A nanobody against the glycine cleavage system H protein of Salinibacter ruber

The target, the H protein, had this sequence: MDTPDDLYYTDDHEWLRVENGTATVGITDFAQSELGDIVFVELEPEGTKLGQDDIFGTVEAVKTVSELYMPVGGTITAINTELELSPEVVNEDPYGDGWMIEIELAAPDEAEELMGADAYAEVT

The binder, a nanobody of 116 residues, began as: QLQLVESGGGLVQAGGSLRLSCTASGSNYDMGWFRQGPGKEREFVAVISRSKDHTYYVDSVKGRFTISRDNAKNTLYLQMNSLKSEDTAVYYCAALRPLLFSPEYWGKGTRVTVSS

The site took in target residues F30, A31, E34 and L35 in helices; H13, I27, T58, V59 and T64 through Y69 in strands; and D11, D12, D53, I55 and K63 in loops. It thus mixed acidic side chains with hydrophobic surface. Residues are numbered sequentially along each chain, without an antibody numbering scheme. All structures and binding outcomes were computed, and none came from measurement.

Each variant was made from the best design so far, the baseline, and compared with it. The starting nanobody could not be placed reliably on the target.

The first variant combined R50L and H54L in the binder's CDR2, and as far as predicted binding went, the pair was detrimental. Two polar side chains became hydrophobic, but neither design had a reliable pose, and the effects of the two mutations could not be separated.

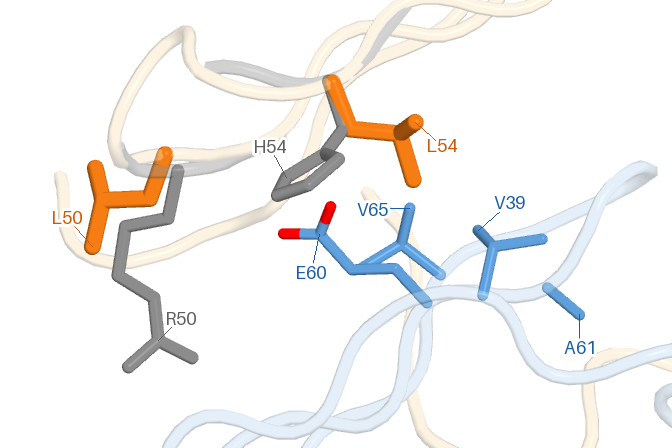
Binder mutations R50L and H54L are shown with the old binder laid onto the new pose, old side chains in gray, new ones in orange, and target V39, E60, A61 and V65 in blue. Here and below, any dashes link polar atoms that lie close in one sampled model; a bond that most other predictions lack is treated as absent in the text.

In the L99G variant, the modelled interaction with the target was weakened. Glycine removed a hydrophobic side chain from CDR3, but the pose remained too uncertain to identify a lost contact.

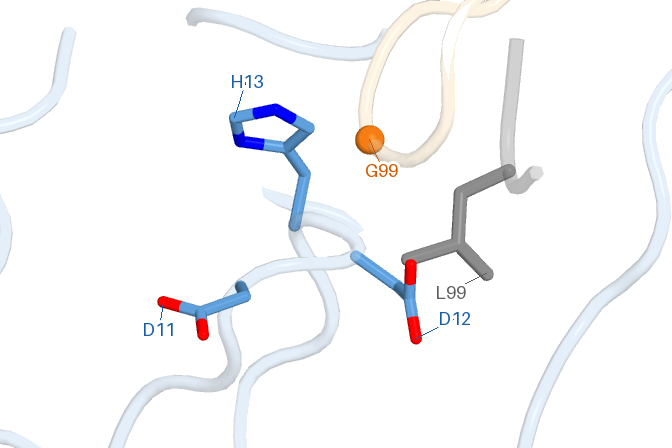
Binder L99G is shown with target D11, D12 and H13, the old binder laid onto the new pose.

The R50G variant was predicted to bind less strongly than the baseline. It stripped a long, positive side chain from CDR2, again with no dependable contacts to explain the result.

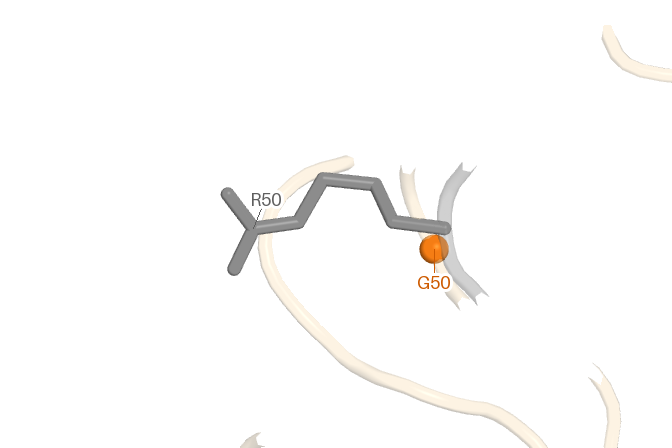
Binder R50G is shown with the old binder laid onto the new pose and no target residue near enough to draw.

With R97A, predicted binding suffered. Losing a positive charge from CDR3 could have mattered against an acidic target, although no reliable pose supported that reading.

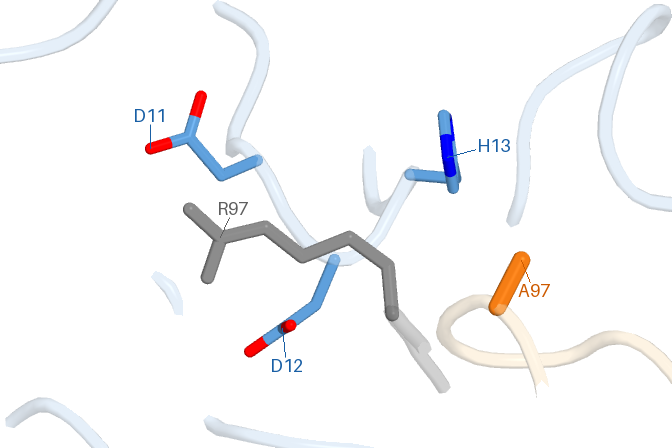
Binder R97A is shown with target D11, D12 and H13.

Given S51Y, the nanobody was expected to bind less strongly. A bulky ring replaced a small CDR2 side chain, and the unsettled pose left the cause open.

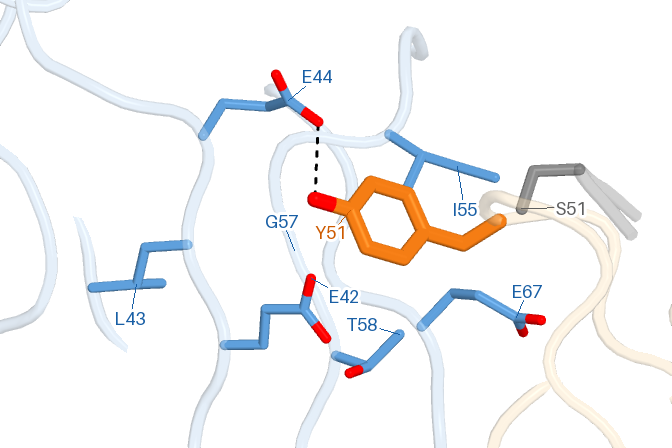
Binder S51Y is shown with target residues including I55, T58 and E67, the old binder laid onto the new pose.

For predicted binding, S102T in CDR3 was beneficial. The complex now had a credible pose, yet T102 only grazed target E34, too little to explain the gain. The branched threonine may have helped to shape the loop. This variant became the baseline.

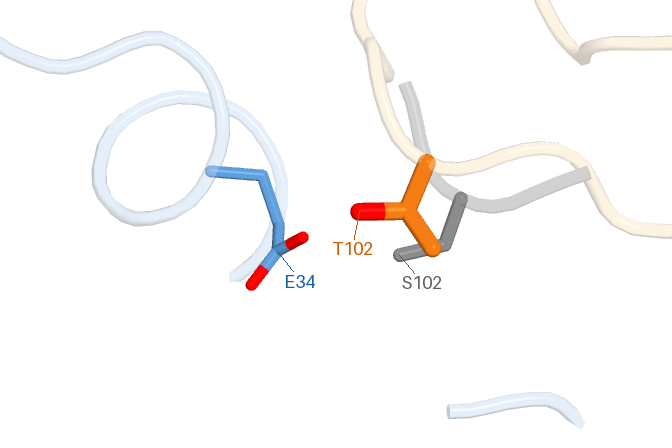
Binder S102T is shown with target E34.

In the N28K variant, the computed interaction was weakened. N28, in CDR1, had made no consistent contact, whereas the lysine formed a salt bridge with target D53. Elsewhere, binder R50 lost its salt bridge with target D12 and binder H54 no longer rested against target E67. These losses apparently outweighed both the new bridge and the relief of a like-charge approach between binder D53 and target E67.

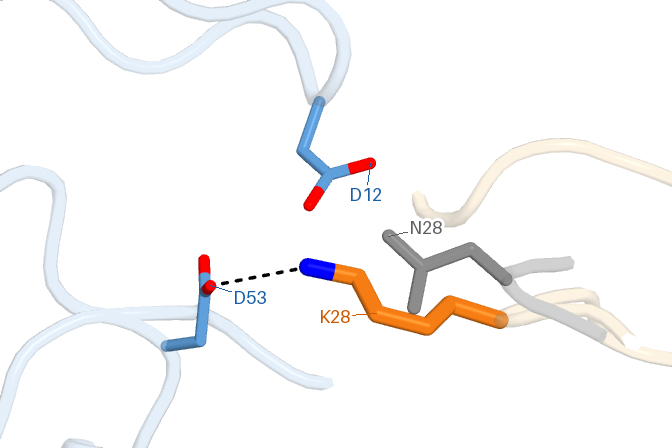
Binder N28K is shown with target D12 and D53.

The variant carrying H54Y and F101R was predicted to bind far more strongly than the baseline. Binder H54 had lain against target V65 and E67 and hydrogen bonded to E67. The larger tyrosine gave up that bond but extended the packing to target T58. In CDR3, F101 had leaned on target T64, while the arginine hydrogen bonded to T64 and to the backbone of target V65.

Other contacts shifted too. Binder L100 gained packing against target L35, and binder R50 traded its salt bridge with target D12 for a hydrogen bond to the backbone of target D53. Binder S49 lost its bond to target E67, and binder L99 its contact with target H13. A better fit along the target's strands plausibly explained the gain, but neither mutation could be credited alone. Both were carried forward.

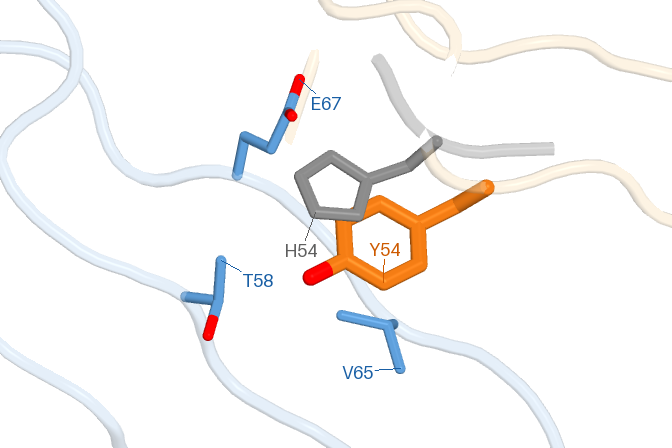
Binder H54Y is shown with target T58, V65 and E67.

In terms of modelled binding, D30Y in CDR1 was detrimental. The aspartate had sat close to the like charge of target E67, whereas the tyrosine packed against E67 and hydrogen bonded to its side chain and backbone. These seemingly better contacts did not explain the outcome.

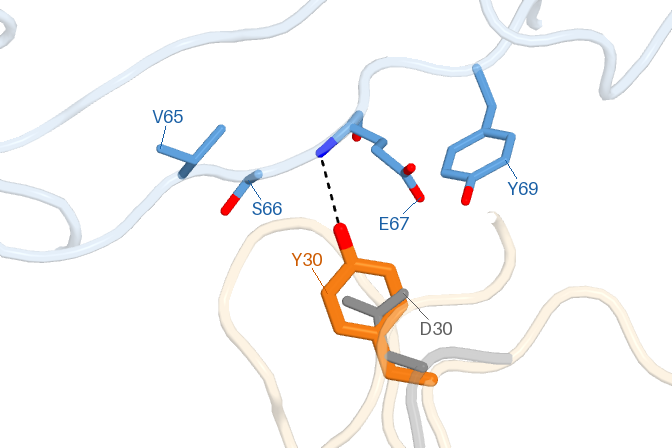
Binder D30Y is shown with target V65, S66, E67 and Y69.

In the Y54I variant, the predicted interaction was roughly preserved. Isoleucine kept the packing against target V65 and E67 but no longer reached T58, which suggested that the ring was dispensable in this setting. The baseline retained Y54.

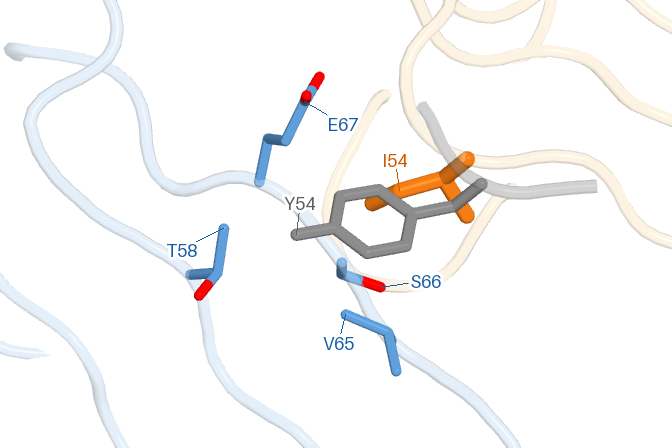
Binder Y54I is shown with target T58, V65, S66 and E67.

Made on this baseline, the R50G variant was predicted to bind more strongly. The arginine had bonded to the backbone of target D53 and lain against target Y69. Glycine instead used its own backbone to hydrogen bond to target E67, and binder S49 regained its bond to E67, although binder R101 lost its bond to target T64. Removing the side chain probably let CDR2 settle around the glutamate. Since the same mutation had set back the starting design, its benefit seemed to depend on the intervening changes. G50 joined the baseline.

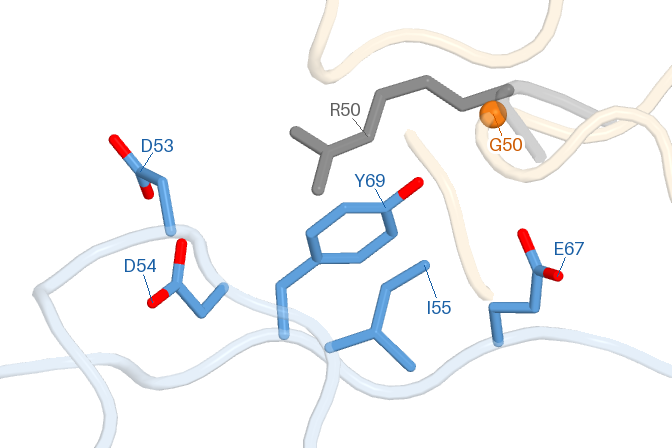
Binder R50G is shown with target D53, D54, I55, E67 and Y69.

With G50S, computed binding suffered greatly. Serine hydrogen bonded to target Y69, but the bonds to target E67 from the binder's position 50 backbone and from S49 both disappeared. Even a small side chain appeared to disturb this arrangement of the loop.

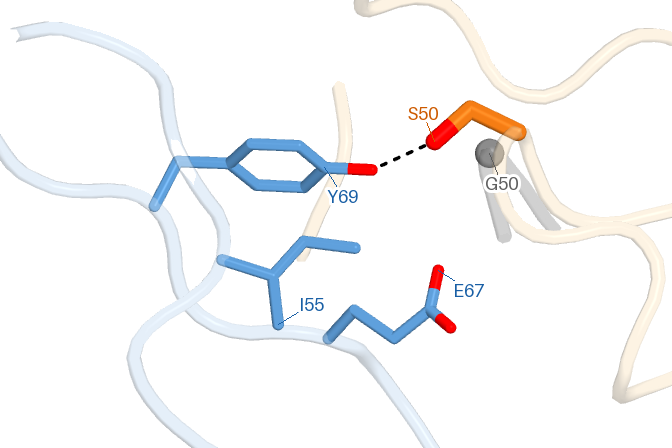
Binder G50S is shown with target I55, E67 and Y69.

Given D30N and D53L together, the nanobody was expected to bind far less strongly. Both binder aspartates had been close to target E67, so neutralizing them might have eased repulsion, yet the variant had no reliable pose at all. One or both may have supported the conformation of the binding loops.

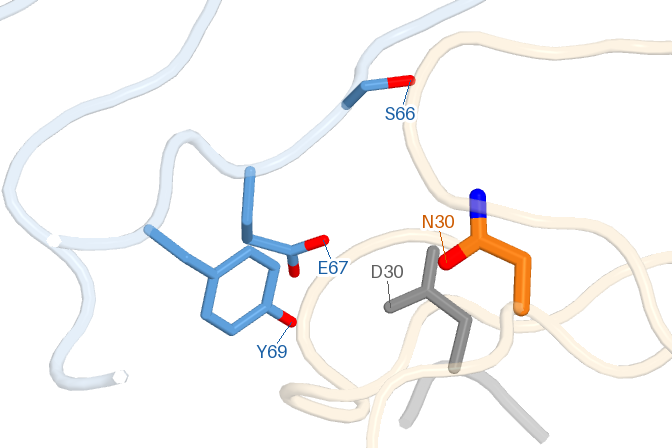
Binder D30N is shown with target S66, E67 and Y69.

Repeated on the baseline containing G50, Y54I was strongly detrimental to predicted binding. The tyrosine had covered target T58, V65 and E67, and this time isoleucine touched only V65. New hydrogen bonds, from the binder's K52 backbone to target E67 and from binder R101 to target T64, did not compensate, nor did the separation of binder D53 from target E67. Isoleucine had been tolerated when it still packed against E67, so the tyrosine's reach probably mattered more in the rearranged loop.

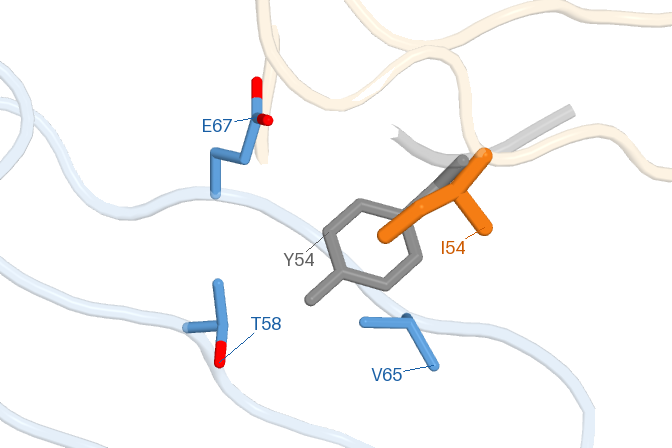
Binder Y54I is shown with target T58, V65 and E67.

In the variant combining N28R and R101Y, the modelled interaction was greatly weakened. Binder N28 had by now come to rest on target Y69. Arginine exchanged that contact for salt bridges with target D12 and D53 and packing against the latter. Binder Y101 kept the bond that R101 had made to the target's V65 backbone, and binder R97 gained contact with target D11. The contacts did not account for so large a loss, and neither mutation could be singled out.

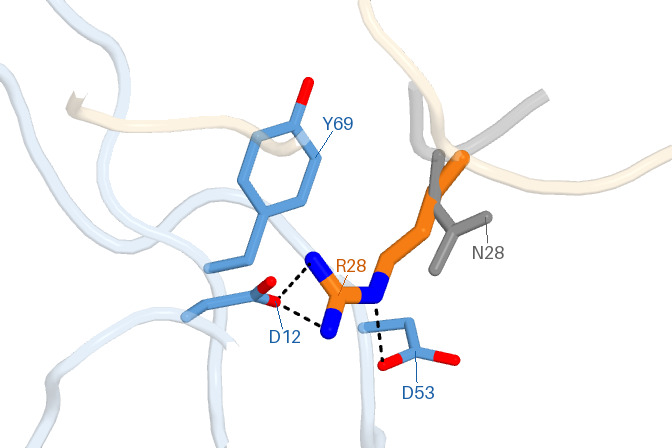
Binder N28R is shown with target D12, D53 and Y69.

The S51T variant was predicted to bind far less strongly than the baseline. Threonine kept the serine's backbone and side-chain hydrogen bonds to target E67 and added packing against it, but binder Y54 lost contact with target T58. The extra methyl group may have crowded a closely fitted loop, in keeping with the earlier result for tyrosine at position 51.

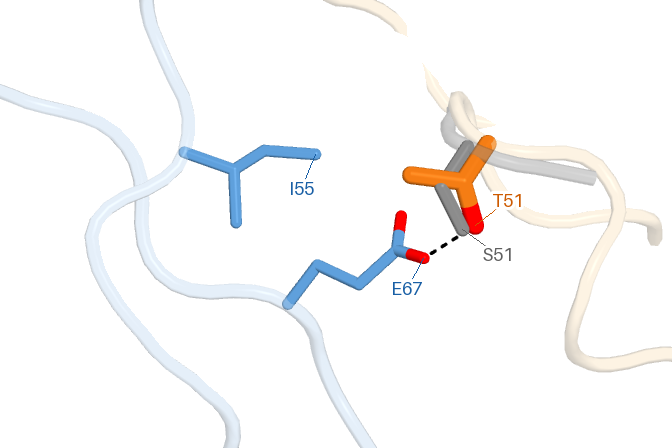
Binder S51T is shown with target I55 and E67.

The best design overall carried R50G, H54Y, F101R and S102T. It had a confidently modelled interface and was predicted to bind far better than the starting nanobody.

Its sequence was: QLQLVESGGGLVQAGGSLRLSCTASGSNYDMGWFRQGPGKEREFVAVISGSKDYTYYVDSVKGRFTISRDNAKNTLYLQMNSLKSEDTAVYYCAALRPLLRTPEYWGKGTRVTVSS

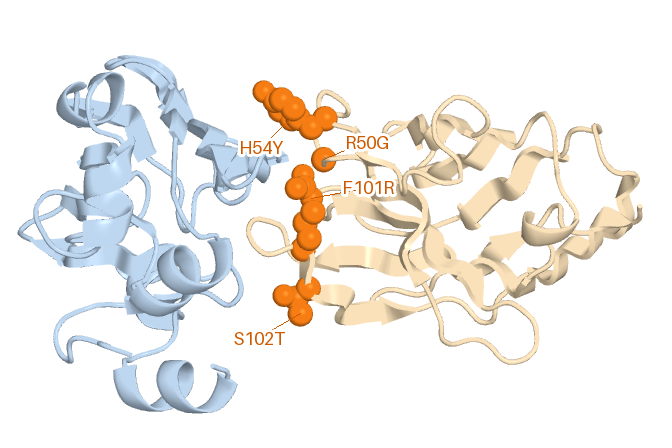
The final complex is shown with the target in pale blue, the binder in pale orange, and the side chains that differ from the start as orange spheres.

The predictions favored a binder whose CDR2 surrounded target E67 with hydrogen bonds from small residues: S49, G50 and S51. Beside them, a tyrosine at binder position 54 spanned target T58, V65 and E67, while binder Y56 lay against target T64 and bonded to the V65 backbone. In CDR3, R97 paired with target D12, P98 rested on target D12 and Y69, and the hydrophobic L99 and L100 together covered target H13, I27, F30, A31, E34 and L35. The favored loop also carried threonine at 102 and, at 101, an arginine bonded to the target's V65 backbone, though that arginine was never tested alone.

Once this interface was in place, the predictions disfavored enlarging binder positions 50 or 51, replacing Y54 with isoleucine, and variants with a long positive side chain at 28. They also disfavored the variants that replaced binder D30, alone or with binder D53, despite the like charge nearby. Adding a salt bridge or removing an apparent repulsion was a poorer guide to predicted binding than preserving the close fit around target E67.